Q: The target is a uracil-DNA glycosylase-like domain-containing protein from Prevotellaceae.

Target sequence: MNKKGYEFREFVNACNQNQFIIGQGNPLSNILIIGCEPNDTDELKINNKTHTNECLNNINGKSFKDLWKFHKKRNEGWTWSKYQKIINVVYPDRKHINGIIDFEEMAFCTELNNVCARHSADADKSTISSKLDLFRTSNFIQSFPVVILACGRYINNYGEDRQIDDTFGVKYFQDGGSELKQNYWIHYSINPDSPKLVIHTRQLSGPIKNDLLFNIGKTIKEFLESTKLP

Starting minibinder: MSVREEARLLLREVERALREDDEAALERLDRRLERLAERLSREAGRPVSDWMVEMDEIATVLKVRFADGGEEEYVFPAFSEEEVRAA

Predicted starting complex, target first:
């Protein structure tokens, strides 16, 4: 198992010990997407539990790909279509079958919160601080050169409250977007030898403009190209 | 008021809230859109399984998926600056 495989196993074990949501997708990818929490539907609860159990059962597997071969969904809920739109912008030359949700081949997804909730305002948020501490100390989480924090006000980065800077070792650089469209916030690594881009934006599960997804994707694509990352 | 008319008013408010970066308003609008989906479910006799809002420079669309796999769309021309300010 390569270094990232051992780091992913450590992350999975830490999440399991704390009863935290692990996530899904490709742990070898360069893009980490962090949402607020899963929707409160039986399908999502079952899928998250199944994925967690498969990760735990396969953590000592012979193939690293056995750790995450789990979500090739067709006609999944439209929340995933927004992540798919971003990934299609980042990787425009990648073969993609129209109507198939396959962004998870190029991204790993997790959640900041550890409960399922239909509305973020109703969610129990008591474990978010501990989840951020886990992210900050996780070699697996810190290994991603691109992070999309699609979690709105669940995380703050102003004044003395520098949760993004502190968690990811980055510094706010500038706003993205335009005055007529939703903004996102761009942060870069403070270490020039270890390039990292962190984009903070609203929940992508709610109403959003498609231009937001395009601009985020373009920003990521330009970063990956300029730093020679795949 | 019809579902279509209510959707139009809510989506105009969503556009305004997005332009103003008003997260509290967006949280309230999310609940109102959920209640609209529940109303549609009752009137159609078909449970709604998911809904989504898409907005671009041409159109604003509320998309609805039913548990039976059917879909409906409520399509509106993109709201003008004046319409958004009036919301």

All structures and binding outcomes here are computed predictions, not measurements.

The first trial makes D21E and E34R. The binder's loop residue Asp21 forms a salt bridge with target Arg202, while Glu34 in helix 2 pairs with target Arg118 and rests against His119. What happens?

A: Predicted binding is reduced, so the starting design remains the baseline. The variant cannot be placed reliably, leaving its contacts unknown. A positive charge near target Arg118 may hurt, but either replacement could be responsible.

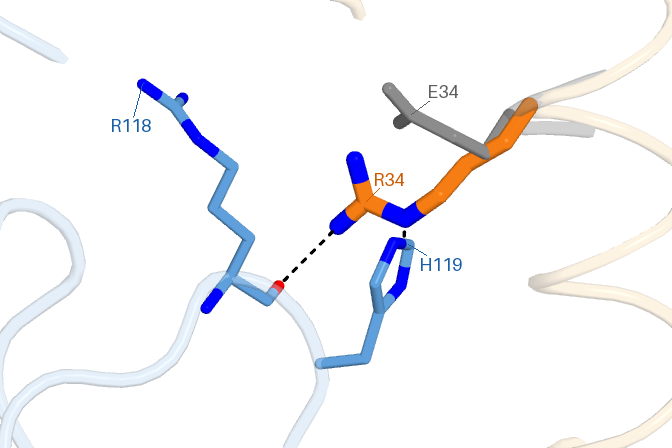
E34R near target Arg118 and His119, with the old side chain gray, the new one orange and target residues blue. Here and below, any dashes link polar atoms that lie close in one sampled model; the text follows the consensus of the predictions, so the two can differ.

Q: What about W51E and V53I in the binder's strand 1? Trp51 grazes target Trp78, and Val53 sits against target Pro207.

A: The pair is computed to be unfavorable and is dropped. No dependable binding arrangement emerges. Trading an aromatic ring for a charge, or crowding the proline, might explain it.

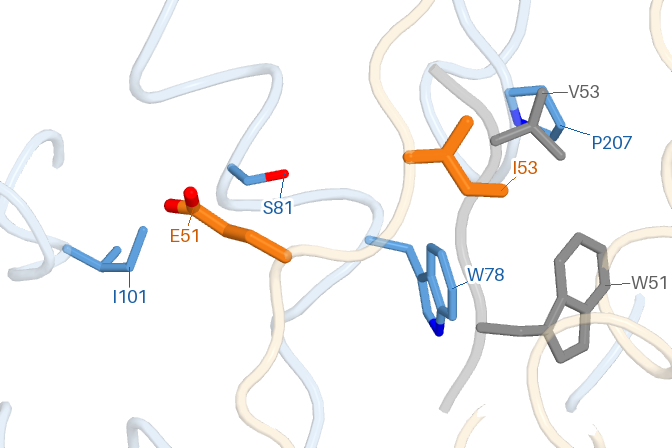
W51E and V53I, with target Trp78, Ser81, Ile101 and Pro207.

Q: Next come E34D and M52N. Binder Glu34 meets target Arg118 and His119, and Met52 in strand 1 lies against target Trp78 and Lys82.

A: This brings a predicted gain, and both replacements enter the baseline. Asp34 keeps the Arg118 salt bridge and hydrogen-bonds to His119. Asn52 still touches Trp78 and now hydrogen-bonds to Lys82. Binder Glu15 and Asp50 also settle against target Lys209 and Trp78, respectively. Short polar groups seem to suit these partners, though neither replacement can take sole credit.

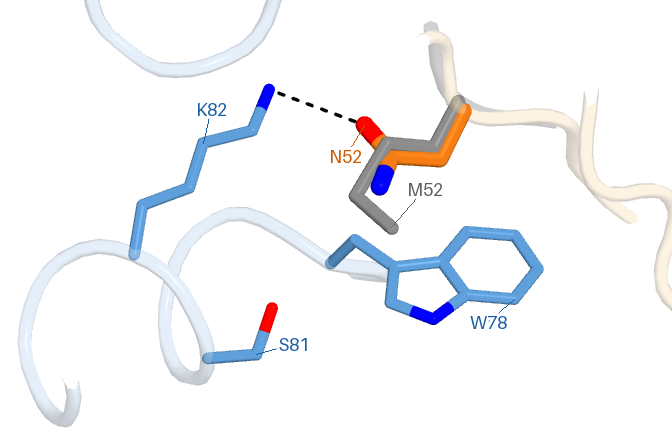
M52N beside target Trp78, Ser81 and Lys82.

Q: How do W51M and E54D fare in strand 1? In this baseline, binder Trp51 contacts target Pro207, and Glu54 forms a salt bridge with target Lys85.

A: The modelled interaction gets weaker, so neither is kept. Asp54 preserves the salt bridge, but Met51 leaves Pro207 and only brushes target Trp78. Binder Leu33 reaches the proline, while other contacts go, including the bridge from binder Asp50 to target Arg118. The large ring may help seat the strand.

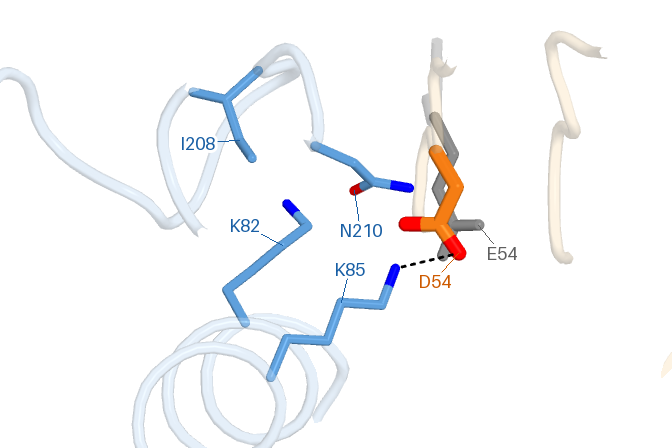
E54D among target Lys82, Lys85, Ile208 and Asn210.

Q: And E27R with V53A? Binder Glu27 in helix 2 touches target Ala121, and Val53 leans on target Pro207.

A: That variant is less likely to bind, by the model, and the baseline stands. Arg27 hardly reaches Ala121, while Ala53 still meets Pro207. Alanine may cover the proline less fully, or the charge reversal may be costly; the contacts do not settle it.

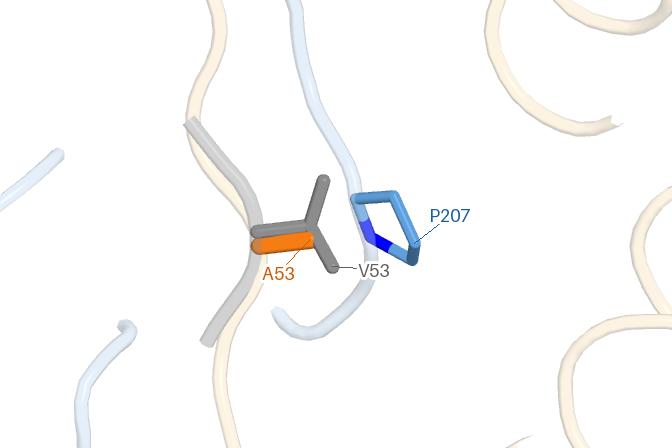
V53A next to target Pro207.

Q: What follows from N52L and R65Q? Binder Asn52 hydrogen-bonds to target Lys82, and both it and Arg65 in strand 2 lie against target Trp78.

A: A large predicted loss follows, and both are discarded. The complex is too uncertain to read contacts from. Leucine's side chain cannot make the Lys82 hydrogen bond, and glutamine may cover the tryptophan less well than arginine.

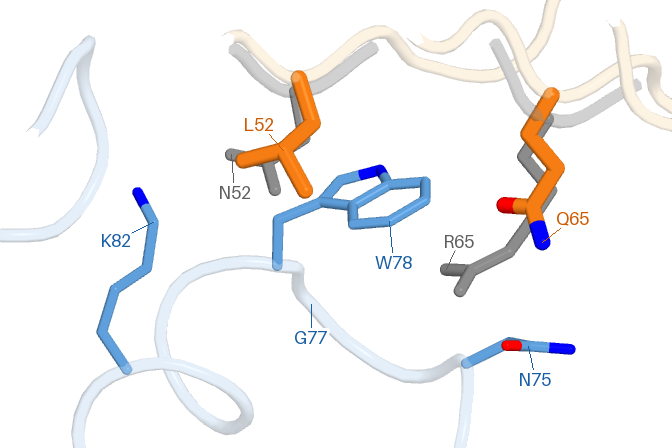
N52L and R65Q, with target Asn75, Gly77, Trp78 and Lys82.

Q: Take R19W and M55H. Binder Arg19 in helix 1 sits near the like charge of target Lys209. Met55 in strand 1 touches that lysine and shares a backbone hydrogen bond with target Asn210.

A: Predicted binding is sharply reduced, leaving the baseline as it is. His55 keeps both interactions, Trp19 skims target Lys181 and Lys209, and binder Glu15 loses its close fit against Lys209. These modest shifts do not explain so large a drop.

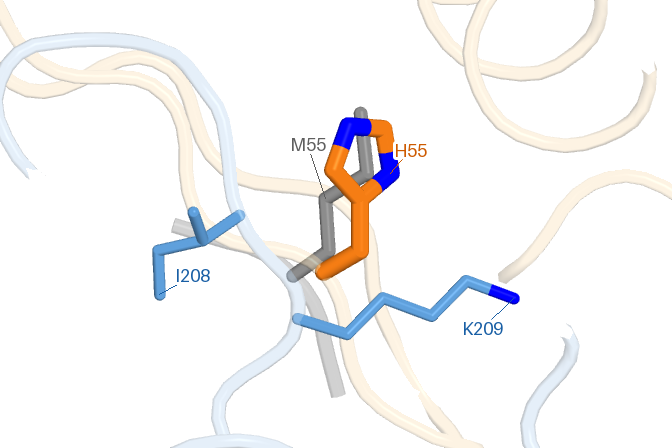
M55H beside target Ile208 and Lys209.

Q: Suppose the replacements are E15Q and M55Q. Binder Glu15 in helix 1 lies along target Lys209 and forms a salt bridge with it, while Met55 meets Lys209 and Asn210.

A: They are computed to be unfavorable and are left behind. Gln55 retains methionine's contacts and adds a backbone hydrogen bond to target Ile208, but Gln15 has no lasting partner. Binder helix 2 also loses contact at target Arg153 and Ala121. The missing salt bridge plausibly outweighs the additions.

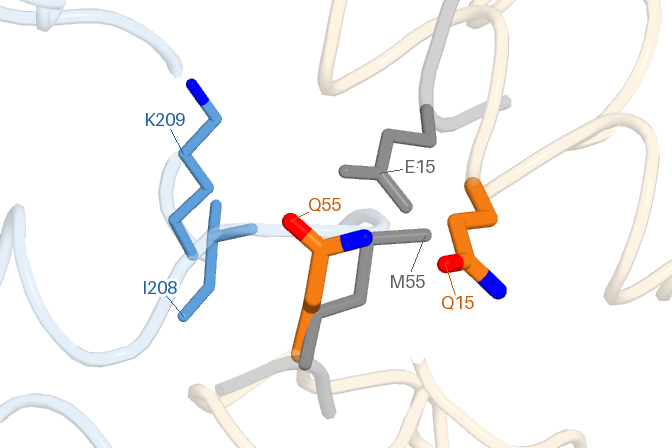
E15Q and M55Q near target Ile208 and Lys209.

Q: What of D21S and D30E? Binder Asp21 pairs with target Arg202, and Asp30 in helix 2 hydrogen-bonds to target His119.

A: The modelled interaction gets stronger, making this the baseline. Ser21 only brushes target Asn183, while Glu30 takes up a salt bridge with Arg202 and rests on target Pro207. Glutamate's extra methylene probably supplies both reach and nonpolar contact, although the two replacements are not tested apart.

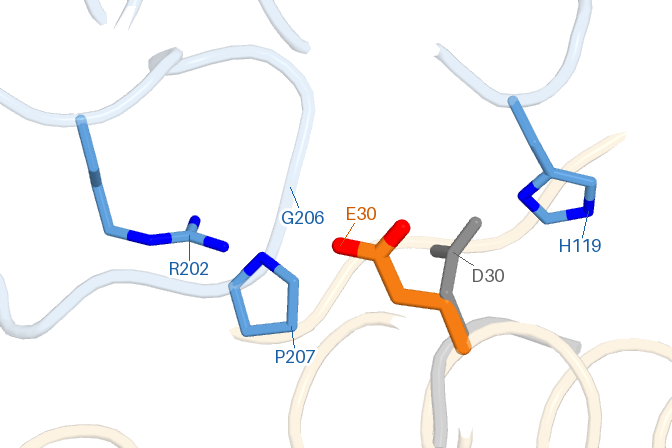
D30E with target His119, Arg202, Gly206 and Pro207.

Q: Now consider L18A and N52M. Binder Leu18 in helix 1 nestles among target Arg202, Pro207 and Ile208, and Asn52 engages target Trp78 and Lys82.

A: The design becomes much less likely to bind, by the model, and is set aside. Ala18 touches only target Lys209. Met52 contacts Trp78 and Lys82 without the hydrogen bond, and binder Asp50 loses its fit against Trp78. Losing leucine's bulk and asparagine's polar tip could both contribute.

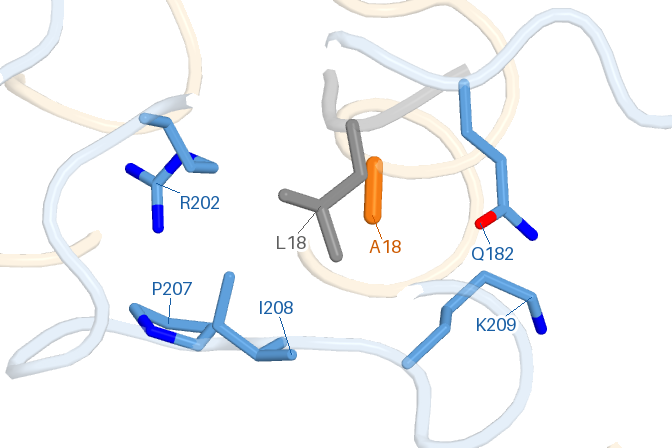
L18A among target Gln182, Arg202, Pro207, Ile208 and Lys209.

Q: How about E15D and A24E? Binder Glu15 pairs with target Lys209, and Ala24 in helix 2 just reaches target Arg153.

A: Predicted binding is improved, and both carry forward. Asp15 keeps the salt bridge, Glu24 still only grazes Arg153, and binder Glu81 gains contact with target Leu180. An added negative charge near the arginine may help, but the contacts offer no clear explanation.

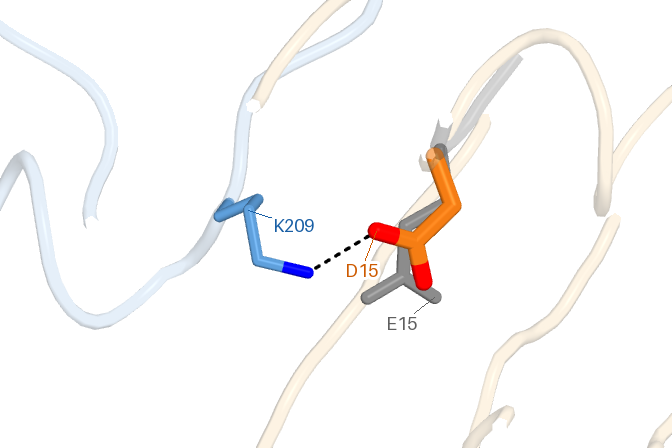
E15D beside target Lys209.

Q: What do R19Y and L26Y do? Binder Arg19 remains close to target Lys209, and Leu26 in helix 2 lies against target Arg202.

A: They give a predicted loss and are not adopted. Tyr19 meets target Lys181. Tyr26 contacts Arg202 and Pro207, hydrogen-bonding to the proline's backbone. However, binder Glu30 loses its Arg202 salt bridge, Glu23 its close fit against Arg202, and Leu18 its contact with Pro207. The ring seems to gain contacts at its neighbors' expense.

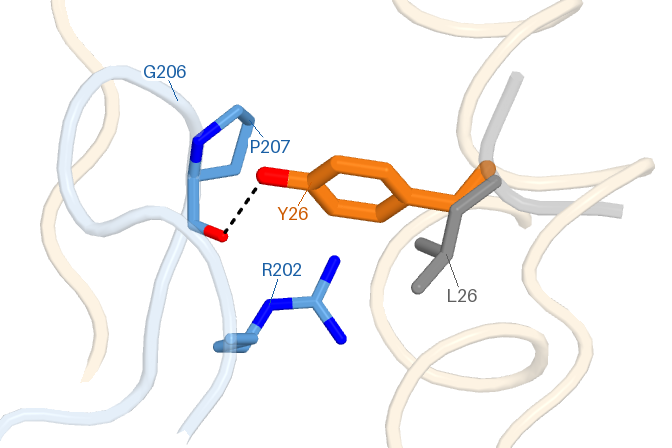
L26Y with target Arg202, Gly206 and Pro207.

Q: And L18T with L26W? Binder Leu18 now touches target Pro207, Ile208 and Lys209, with Leu26 against target Arg202.

A: This is computed to be strongly unfavorable, so both leucines stay. There is no trustworthy placement to inspect. Threonine may be too small and polar for its patch, and tryptophan too bulky for its own.

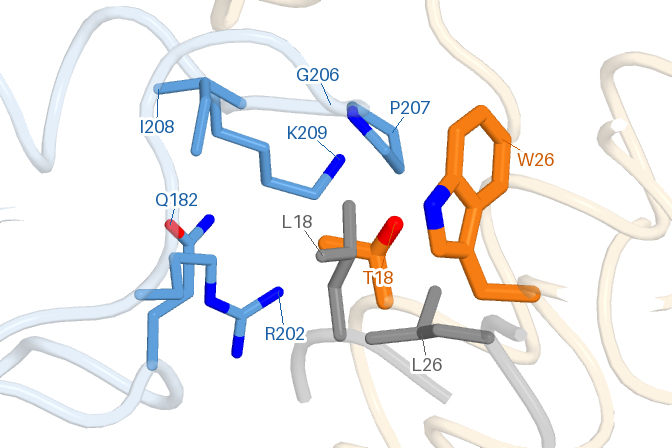
L18T and L26W near target Arg202, Pro207, Ile208 and Lys209.

Q: Another trial pairs D34R with D50L. Binder Asp34 hydrogen-bonds to target His119. Asp50 in strand 1 touches and hydrogen-bonds to target Trp78, and forms a salt bridge with target Arg118.

A: Predicted binding is essentially unchanged, and the baseline is retained. Arg34 lies against His119, keeps the hydrogen bond and pairs with target Asp122, which binder Arg31 gives up. Leu50 keeps only nonpolar contact with Trp78. Gains and losses may cancel, and arginine at position 34 appears tolerable in this setting.

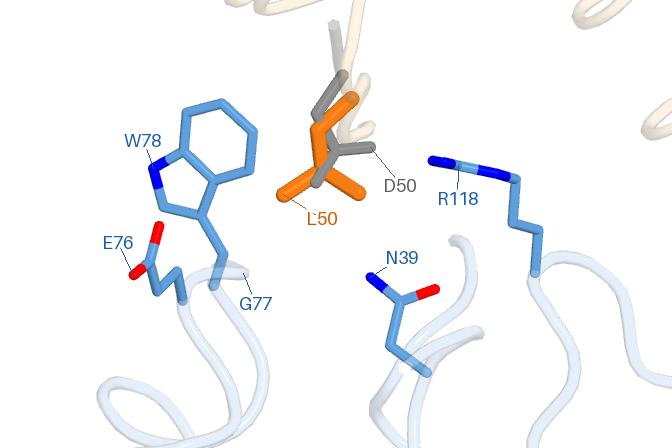
D50L among target Asn39, Glu76, Gly77, Trp78 and Arg118.

Q: What if D34R comes with L18E? Binder Asp34 bonds to target His119, and Leu18 covers target Pro207, Ile208 and Lys209.

A: The modelled interaction gets far weaker, and the pair is rejected. Its binding geometry is uncertain. Since D34R is tolerated alongside D50L, suspicion falls on L18E, which would put a charge against a largely nonpolar patch.

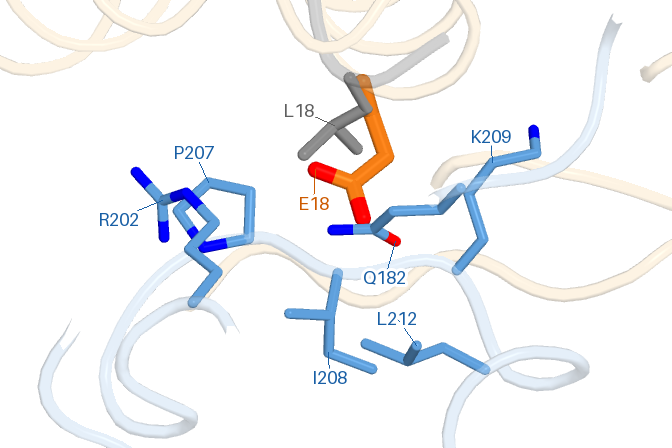
L18E, laid onto the earlier design's pose, with target Arg202, Pro207, Ile208 and Lys209.

Q: Where do E27G and V53F lead? Binder Glu27 now touches target Ala121 and pairs with Arg153, while Val53 rests on target Pro207.

A: They lead to a large predicted loss, so the baseline holds. No reliable complex is predicted. Glycine cannot form the salt bridge and tends to destabilize helices, while phenylalanine may not fit beside the proline.

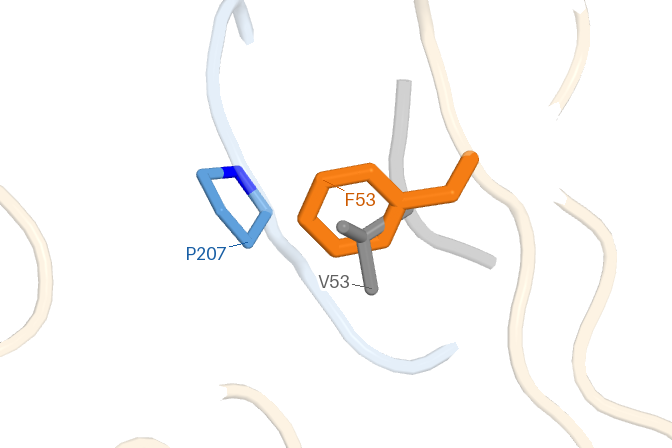
V53F next to target Pro207.

Q: What about L26W with E81L? Binder Leu26 contacts target Arg202, and Glu81 in helix 3 contacts target Leu180.

A: Predicted binding is greatly reduced, and neither is kept. Trp26 spreads over target Arg202, Gly206 and Pro207, while Leu81 makes no consistent contact. Binder Glu30 loses both its Arg202 salt bridge and its Pro207 contact. As with tyrosine, a large ring at position 26 probably displaces Glu30, though E81L may share the blame.

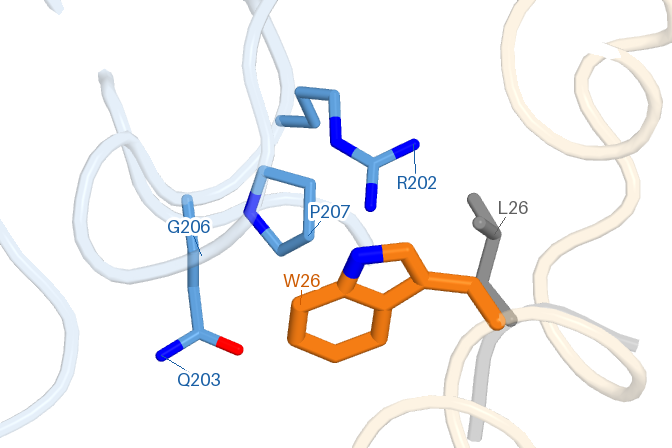
L26W with target Arg202, Gln203, Gly206 and Pro207.

Q: Which design comes out best overall?

A: The baseline carrying E15D, D21S, A24E, D30E, E34D and M52N. It is much more likely to bind than the starting design, by the model, and its interface is predicted with confidence.

Final sequence: MSVREEARLLLREVDRALRESDEEALERLERRLDRLAERLSREAGRPVSDWNVEMDEIATVLKVRFADGGEEEYVFPAFSEEEVRAA

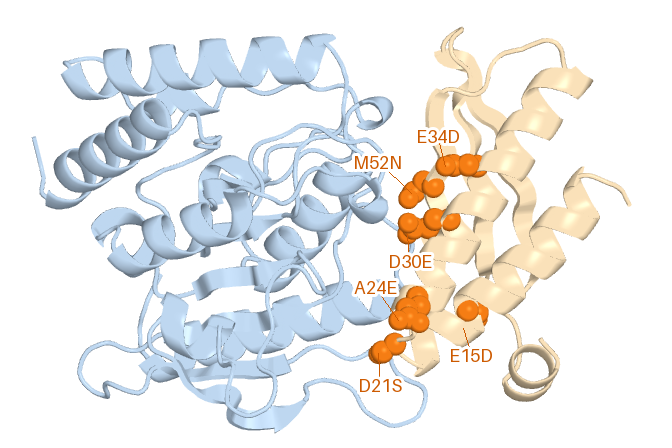
The whole final complex, with the target pale blue, the binder pale orange and side chains that differ from the start as orange spheres.

Q: So what does this target want from a binder?

A: The predictions favor nonpolar contact around target Pro207, supplied by binder Val14, Leu18, Trp51 and Val53, with Leu26 against target Arg202. Around that patch, they favor acidic binder side chains facing the target's positive charges: Asp15 at Lys209, Glu23 and Glu30 at Arg202, Glu27 at Arg153, and Asp50 at Arg118, though that last pairing appears replaceable. Short hydrogen-bonding residues suit binder positions 52 and 34, facing target Lys82 and His119, with 34 apparently the more forgiving. Binder Asn52, Lys63 and Arg65 flank target Trp78, and Met55 bonds backbone to backbone with target Asn210.

Because the replacements come in pairs, warnings about single positions are inferences. The predictions argue against shrinking or charging binder Leu18, placing aromatic rings at 26, resizing Val53, removing the acids at 15 and 27, or making 52 nonpolar. They favor keeping the existing salt bridges over adding contacts that displace them.